Student: What surface does this antibody Fv cover on its target, a putative pterin-4-alpha-carbinolamine dehydratase from Capsulimonas corticalis?
Target: MISDRENLGMMISTVSFDAIKEGDSRMRYPTLTEAEIEEHLQRVPMWTRDGNMLVRTFQFKDFIQALQFVNQAAETAESINHHPDIDIRYNKVTFRLTTHDSGGLTIHDFELAAASDDFADTILG
Starting binder: VH: QVQLVQSGGGVVQPRRSLRLSCAASGFEDDNDSMHWVRQAPGKGLEWVAVIKRRYERRYYADSVKGRFTVSRDNSKNTLYLQMNSLRAEDTSVYYCARKPSALQISESDDKRRGTWGQGTLVTVSS VL: QPVLTQPPSASGSPGQRVTISCSGSSSIIGGGNVNWYQQLPGTAPKLLIYSDDDRASGVPDRFSGSKSGTSASLAISGLQSEDEAVYYCAAYDANNPHWLVFGGGTKLTVL

Computed backbone of the complex, before any changes:
């Protein structure tokens, strides 16, 4: 949990924070440009882009591992207040990520994608 | 075959710093995790830190958080552990270890899992 | 701090079968994969078993792993003098999924 916030800080530093400095309780991150999206996709190569969404299906050993993955990802999602669409089919979990309030992909989508990859790798051992 | 060759150990006084190196050769996977694990004399194994290759995400054991920093120089295929504010209880043999990603399945997928370096002794004494 | 519990020692005679246990919470063993490492005297640890029951490359089939509930086991059949070593179980903690947790180790003596 705490390590996820430290890593979030590093990723956020590559994006402009003018919207954050306004002090509004409805703070929003800017959408990434196409060039920024292509750069970040190189860092999460197992994810595919579907319009304004990032999509990945994870496969685990069994249903218990799939639920463990979802619960770990949920803790990160709550910590950064950014949540995936989740589909669970036995040992397969599909995440779809987008930032609806911003109208596209933001750094939060890539942060959750990277954290999700790490959780899956840890669980699969 | 992947090999991990360690260097940088020695005897240091408390509150001083030391940097350990772990040079990797052989196959290298973009999703590999590189770990530091230590073993105090006569004791068991204790996990210290990990760095993930992508975004260089870093995680630390509570006992070293704030004092140790793991880093990687990809041009030299070398993993580092910067140890600051050393204490007597940090005295250990330090191992680096490579864990291939379970998410990236190559055809030769991974009968070489868990490659470890030879270990480097760090002694912290006044 | 999560704990993996192993007996501190085990013993057997050549040719016998020895089982080393590893127990922990459901957040460690119940939901995660267990690895086993062998550490011969004066050497770095070596991976024996990963994913609960898969043997690492070059490990003889007389080494086997299993898991049931919150307990994992390493079995060594056809015990040989070179099996004298310390054996560690390890797993990630679901509550801290980047933390690798080691058991305390089991010193195996071959009589």
């Amino acid at each position: 949990m705490i390590s996820d916030r430290e890593n979030l800080g590093m990723m956020i530093s590559t994006v402009s924070f003018d919207a954050i400095k306004e002090g509004d309780s409805r703070m929003r991150y800017p959408t990434l440009t196409e060039a920024e999206i292509e750069e970040h996709l190189q860092r999460v190569p197992m994810w595919t882009r579907d319009g304004n969404m990032l999509v990945r299906t994870f496969q685990f050993k069994d249903f218990i591992q799939a639920l463990q993955f979802v619960n770990q990802a949920a803790e990160t999602a709550e910590s950064i207040n950014h949540h995936p669409d989740i589909d669970i089919r036995y040992n397969k979990v599909t995440f779809r990520l987008t930032t609806h309030d911003s109208g596209g992909l933001t750094i939060h989508d890539f942060e959750l994608a990277a954290a999700s990859d790490d959780f899956a790798d840890t669980i699969l051992g | 075959q992947v090999q991990l060759v360690q260097s940088g150990g020695g005897v240091v006084q408390p509150r001083r710093s030391l940097r350990l190196s772990c040079a990797a050769s052989g196959f290298e996977d973009d999703n590999d995790s590189m770990h530091w694990v230590r073993q105090a004399p006569g004791k068991g194994l204790e996990w210290v830190a990990v760095i993930k290759r992508r975004y260089e995400r870093r995680y630390y054991a509570d006992s070293v958080k704030g004092r140790f920093t793991v880093s990687r120089d990809n041009s030299k295929n070398t993993l580092y552990l910067q140890m600051n504010s050393l204490r007597a209880e940090d005295t250990s043999v330090y191992y680096c270890a490579r864990k291939p990603s379970a998410l990236q399945i190559s055809e030769s997928d991974d009968k070489r899992r868990g490659t470890w370096g030879q270990g480097t002794l760090v002694t912290v004494s006044s | 701090q999560p704990v993996l519990t192993q007996p501190p020692s085990a013993s057997g005679s050549p040719g016998q079968r020895v089982t080393i246990s590893c127990s922990g919470s459901s957040s460690i063993i119940g939901g995660g994969n267990v690895n086993w490492y062998q550490q011969l005297p004066g050497t770095a640890p070596k991976l024996l078993i990963y994913s609960d029951d898969d043997r690492a490359s070059g490990v003889p089939d007389r080494f086997s792993g299993s898991k049931s509930g919150t307990s994992a086991s390493l079995a060594i059949s056809g015990l040989q003098s070179e099996d004298e070593a310390v054996y560690y179980c390890a797993a990630y903690d679901a509550n801290n999924p980047h933390w690798l947790v080691f058991g305390g180790g089991t010193k195996l003596t071959v009589l």

Tutor: A mostly helical patch, including the acidic C-terminal helix around Asp118 and Asp121. The structures and every effect on binding come from computer predictions, not measurements. Numbering is sequential along each chain. Binder residues are marked heavy or light; all others are the target's.

Student: The first trial is heavy p.Lys52Tyr/p.Arg57Gln/p.Tyr59Gln with light p.Asn33Phe. Heavy Lys52 rests on Asp118, heavy Arg57 forms salt bridges with Asp4 and Asp118, heavy Tyr59 touches Ser3, and light Asn33 hydrogen-bonds to Gln65 and the C-terminal backbone. How do you rate it?

Tutor: Very harmful, by prediction. No reliable pose emerges. Removing two positive charges beside an acidic surface may contribute, but no single mutation can be blamed.

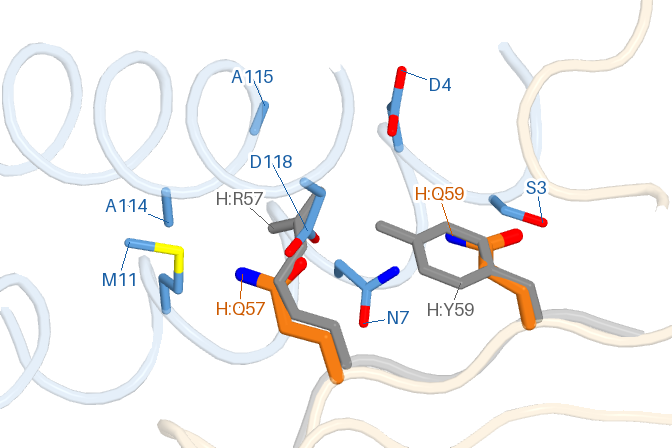
Heavy p.Arg57Gln/p.Tyr59Gln laid onto the earlier pose near Asp4, Asn7 and Asp118, with old side chains gray, new ones orange and target residues blue. Here and below, any dashes link polar atoms that lie close in one sampled model; some don't hold up in repeat predictions, and the text doesn't count them.

Student: Take heavy p.Arg58Lys/p.Ser101His with light p.Ser51Ala/p.Tyr92Val. The backbones of heavy Arg58 and light Ser51 hydrogen-bond to Asn7 and Lys61 respectively, heavy Ser101 bonds to Asp121, and light Tyr92 lies against Thr122. What happens to affinity?

Tutor: Predicted affinity falls sharply, and the binder's placement is uncertain. Histidine may crowd Asp121, or valine fall short of Thr122, but the effects cannot be separated.

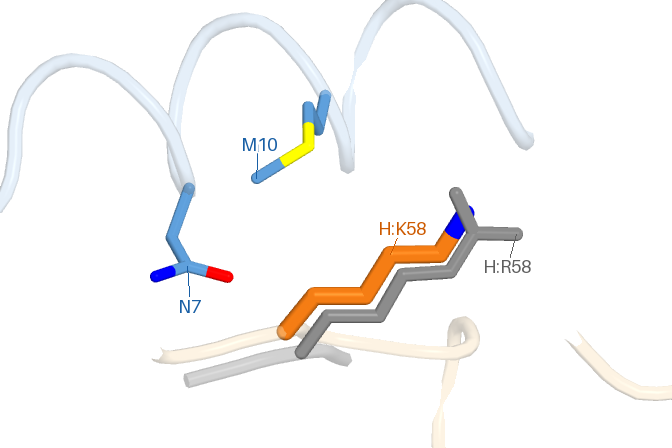
Heavy p.Arg58Lys beside Asn7 and Met10.

Student: Does heavy p.Arg57Leu strengthen the hold? Besides its salt bridges, this CDR-H2 arginine touches Asn7 and Ala115.

Tutor: No, predicted binding gets weaker, with no dependable pose. Leucine cannot pair with Asp4 or Asp118, so the charge probably matters here.

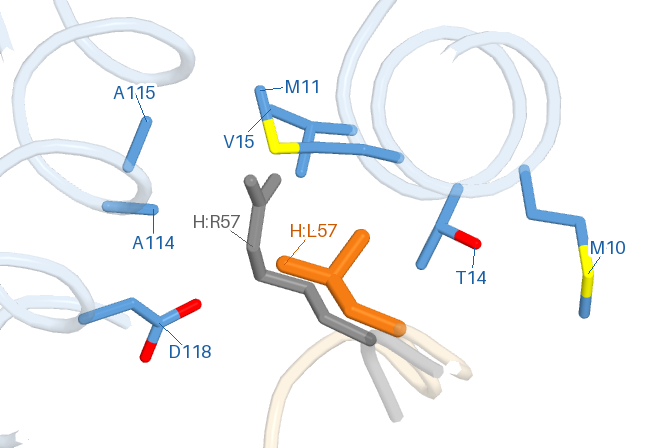
Heavy p.Arg57Leu near Met11, Ala115 and Asp118.

Student: Is heavy p.Lys52Arg/p.Lys99His with light p.Gly31Ser/p.Gly32Phe likely to hurt? Heavy Lys52 contacts Asp118, heavy Lys99 hydrogen-bonds to the Gly125 backbone, and both light glycines graze Gln68.

Tutor: No, the predicted interaction stays about the same, so we keep the starting design. Heavy Arg52 forms a salt bridge with Asp118, light Ser31 meets Gln68, and light Phe32 covers Thr122 and Ile123, but heavy His99 loses the Gly125 bond. Gains and losses may cancel.

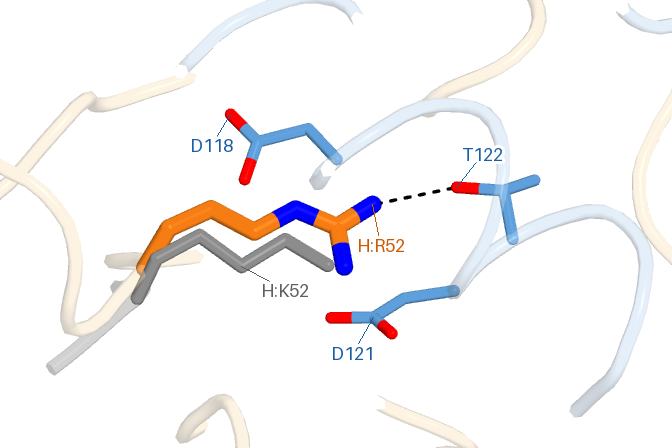
Heavy p.Lys52Arg with Asp118, Asp121 and Thr122.

Student: Heavy Arg113, in CDR-H3, only brushes Gly125. Is binding up, down or flat after heavy p.Arg113Leu?

Tutor: Flat, in the prediction. Leucine makes no lasting contact, and the arginine apparently had little to offer.

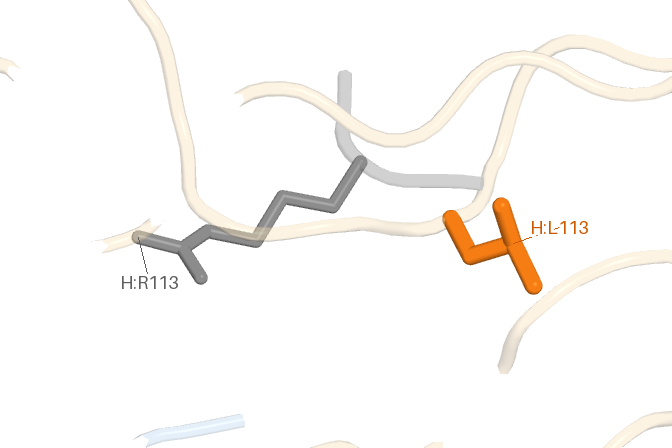
Heavy p.Arg113Leu, with the old binder laid onto the new pose and no target residue close enough to draw.

Student: Heavy Ala102 touches Leu124, and its backbone hydrogen-bonds to Asp121. Does heavy p.Ala102Met gain or lose affinity?

Tutor: Neither; computed affinity is roughly conserved, and the mutation is not kept. Methionine preserves both contacts and reaches Gly125. The backbone bond needs no larger side chain, and touching the chain's tip seems to add little.

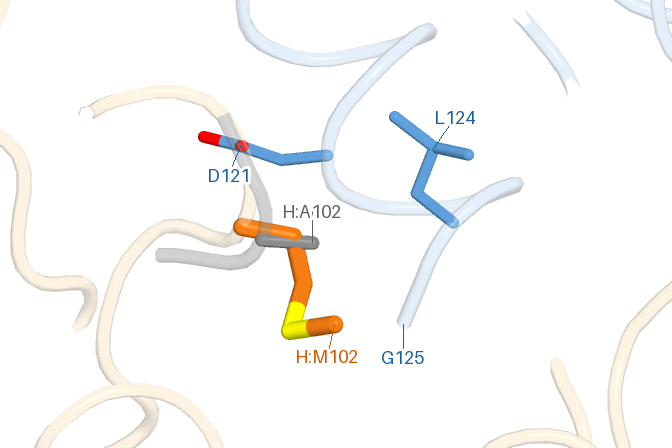
Heavy p.Ala102Met beside Asp121, Leu124 and Gly125.

Student: Rate heavy p.Lys52Arg by itself, where the lysine lies against Asp118.

Tutor: Beneficial, the prediction says, and it becomes the current lead. Arginine forms salt bridges with both Asp118 and Asp121 and bonds to the Asp118 backbone. Its broad guanidinium group probably spans these acids, a helical turn apart, better than lysine's single amine.

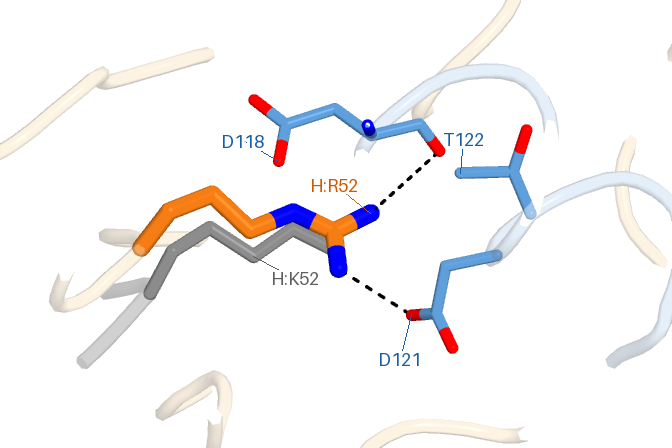
Heavy p.Lys52Arg among Asp118, Asp121 and Thr122.

Student: In the current lead, the backbone of light Gly31 hydrogen-bonds to Gln65. What does light p.Gly31Ser do to affinity?

Tutor: It raises predicted affinity and is carried forward. Serine settles against Gln68, and light Asn33 gains a backbone-to-backbone bond with Ile123, so CDR-L1 may sit better. Both kept mutations were in the earlier neutral combination, suggesting that heavy His99, light Phe32 or both offset them.

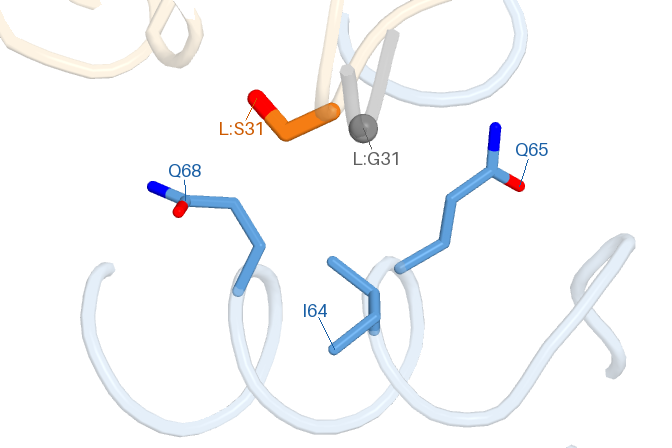
Light p.Gly31Ser beside Ile64, Gln65 and Gln68.

Student: Heavy Ser101 hydrogen-bonds to Asp121. Does heavy p.Ser101Arg strengthen the hold?

Tutor: No, modelled binding weakens. The arginine merely grazes Pro45 and the pose shifts. Heavy Arg52 and heavy Ala102 lose their bonds to Asp121, while heavy Arg54 approaches the like-charged Arg56. This spot probably suits a small side chain, despite the acid nearby.

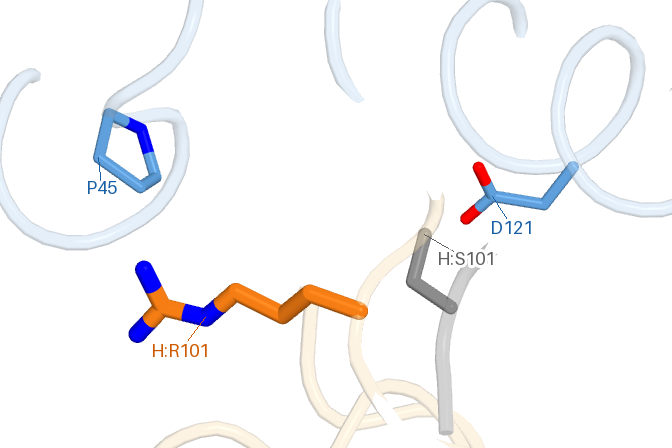
Heavy p.Ser101Arg with Pro45 and Asp121.

Student: Heavy Tyr55 hydrogen-bonds to His40 and nestles against it, Arg43 and Ala114. Is heavy p.Tyr55Gly likely to hurt?

Tutor: Yes, severely, according to the prediction. Glycine holds no contact, and heavy Arg52 loses its Asp118 salt bridge. A new bridge from heavy Glu56 to Arg43 does not compensate. The ring probably anchors CDR-H2 between the helices.

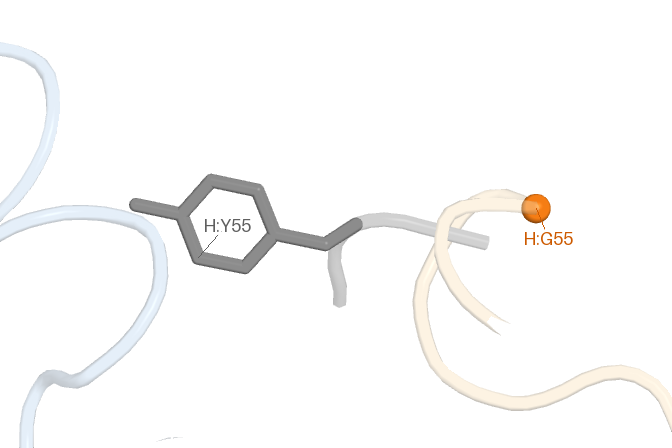
Heavy p.Tyr55Gly, with the old binder laid onto the new pose and no target residue near enough to show.

Student: Heavy Ile105 has no persistent contact with the target. Up, down or flat after heavy p.Ile105Pro?

Tutor: Far down, as computed. Proline makes no steady contact either, so the contacts don't explain it. Its restricted backbone might reshape CDR-H3 unfavorably in this design.

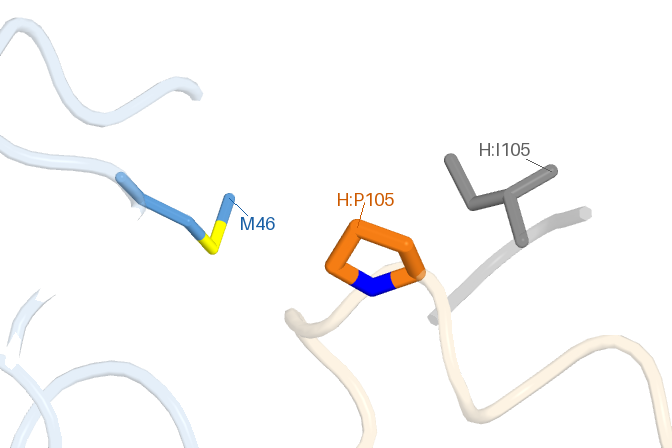
Heavy p.Ile105Pro near Met46, with the old binder laid onto the new pose.

Student: Consider heavy p.Tyr55Phe/p.Pro100Leu/p.Ala102Thr with light p.Asn35Asp. Heavy Tyr55 bonds to His40, heavy Ala102 bonds to Asp121, heavy Pro100 skims Asp121, and light Asn35 skims Gly125. Is affinity gained or lost against the current lead?

Tutor: Much predicted affinity is lost, and no convincing pose appears. Phenylalanine lacks the hydroxyl for bonding to His40, and aspartate adds negative charge near the target's C-terminus, but neither is tested alone.

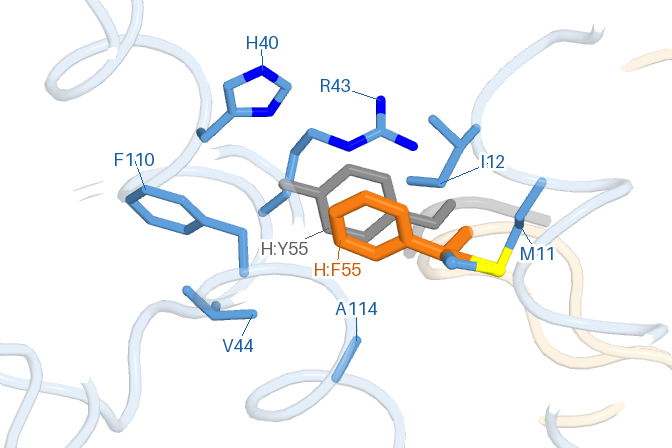
Heavy p.Tyr55Phe among His40, Arg43, Phe110 and Ala114.

Student: Rate heavy p.Pro100Asn/p.Ala102Asp with light p.Asn33Asp/p.His98Asn. The heavy pair sits by Asp121, light Asn33 bonds to Gln65 and the Ile123 and Leu124 backbone, and light His98 rests on Asp118 and Phe119.

Tutor: Strongly harmful, in the prediction. The pose shifts, both mutated heavy residues disengage, light Asn98 keeps only faint contact, and heavy Arg52 loses both salt bridges. Light Asp33 pairs with Lys61 but gives up the backbone bonds. Repulsion between heavy Asp102 and Asp121 is one plausible contributor.

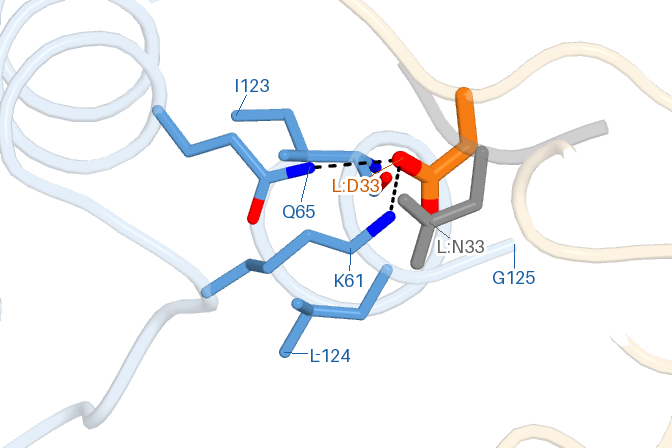
Light p.Asn33Asp with Lys61, Gln65, Ile123 and Leu124.

Student: Light Asp52, in CDR-L2, forms a salt bridge with Lys61. What does light p.Asp52Arg do to affinity?

Tutor: It reduces predicted affinity. Arginine finds Asp62 instead, but the Lys61 bridge goes, as does light Asn33's contact with that lysine. This corner seems to prefer an acidic partner.

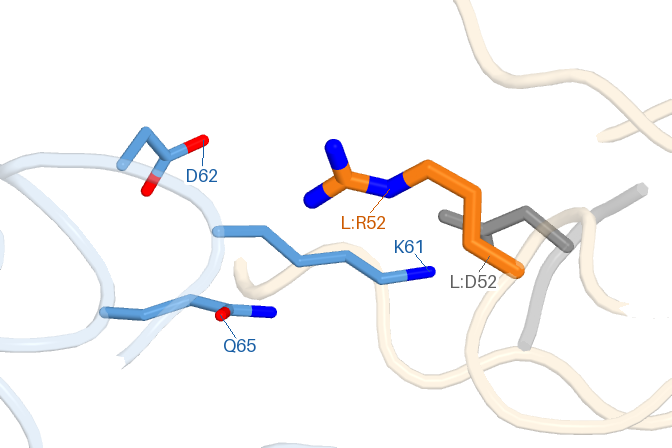
Light p.Asp52Arg near Lys61, Asp62 and Gln65.

Student: Does heavy p.Lys99His with light p.Gly32Phe/p.Asn33Tyr/p.His98Gln strengthen the hold? Heavy Lys99 bonds to Gly125, light Gly32 grazes Gln65 and Ile123, light Asn33 bonds to Gln65 and the C-terminal backbone, and light His98 touches Asp118 and Phe119.

Tutor: No, predicted binding is much weaker, and the pose is unresolved. Adjacent aromatic rings may crowd CDR-L1. Every variant replacing light Asn33 so far fares badly, though always alongside other mutations.

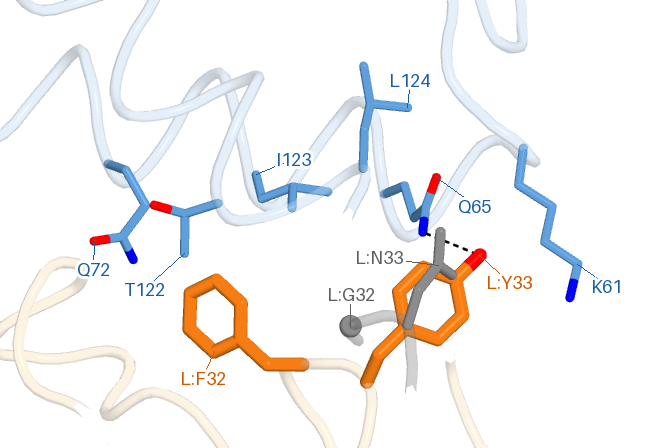
Light p.Gly32Phe/p.Asn33Tyr near Gln65, Thr122, Ile123 and Leu124.

Student: Is heavy p.Ser33Asn/p.Arg54Ser/p.Ile105Pro with light p.Ser31Asp likely to hurt? Heavy Ser33 and heavy Ile105 make no lasting contact, heavy Arg54 lies on Arg43 and Pro45, and light Ser31 touches Gln68.

Tutor: No, it is predicted to help, and it becomes the current lead. In a shifted pose, heavy Asn33 hydrogen-bonds to Asp121 and heavy Ser54 to Asp117. Heavy Tyr55 adds a backbone bond with Arg43 and touches Val44, while heavy Leu103 lets go of the C-terminal helix. Heavy Pro105 and light Asp31 make only glancing contacts.

Removing an arginine beside Arg43 may let CDR-H2 settle closer, but no mutation can take sole credit. The proline that was so costly alone is accommodated here, so its effect apparently depends on context.

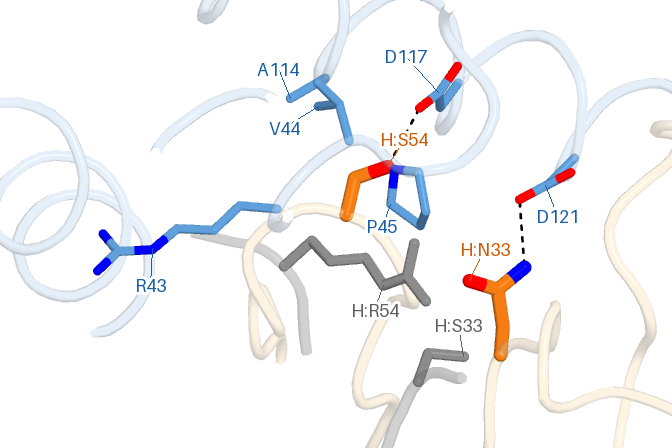
Heavy p.Ser33Asn/p.Arg54Ser with Arg43, Ala114, Asp117 and Asp121.

Student: Which design is best overall?

Tutor: That one, with a confidently modelled interface and far better predicted binding than the start. Relative to the start, it carries heavy p.Ser33Asn/p.Lys52Arg/p.Arg54Ser/p.Ile105Pro and light p.Gly31Asp.
Final binder: VH: QVQLVQSGGGVVQPRRSLRLSCAASGFEDDNDNMHWVRQAPGKGLEWVAVIRRSYERRYYADSVKGRFTVSRDNSKNTLYLQMNSLRAEDTSVYYCARKPSALQPSESDDKRRGTWGQGTLVTVSS VL: QPVLTQPPSASGSPGQRVTISCSGSSSIIGDGNVNWYQQLPGTAPKLLIYSDDDRASGVPDRFSGSKSGTSASLAISGLQSEDEAVYYCAAYDANNPHWLVFGGGTKLTVL

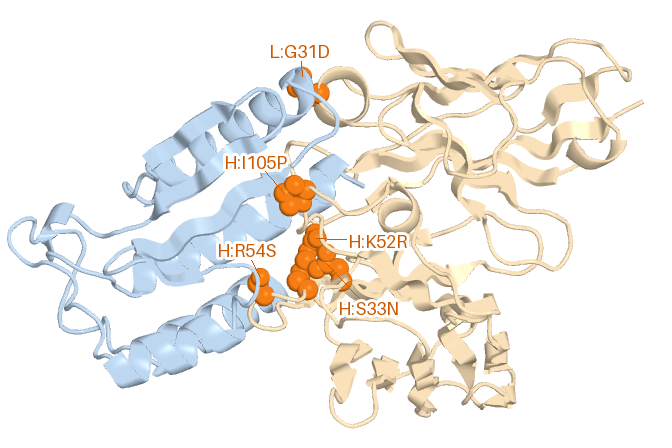
The final complex, with the target pale blue, the binder pale orange and side chains that differ from the start as orange spheres.

Student: What does this target want from a binder?

Tutor: The predictions favor arginines at heavy 52 and 57, both paired with Asp118 in the final design, and tyrosine at heavy 55, bonded to His40 and tucked against Arg43, Val44, Phe110 and Ala114. Small polar residues at heavy 33 and 54 appear to suit Asp121 and Asp117, though that evidence comes from a combination. Lys61 favors acidic CDR-L2 partners, finally light Asp53 and light Asp54. Light Asn33, now bonded to Gln68, seems worth keeping.

The predictions argue against losing the charge at heavy 57 or the ring at heavy 55, and against arginine at heavy 101 or light 52. Proline at heavy 105 looks safe only with its accompanying mutations.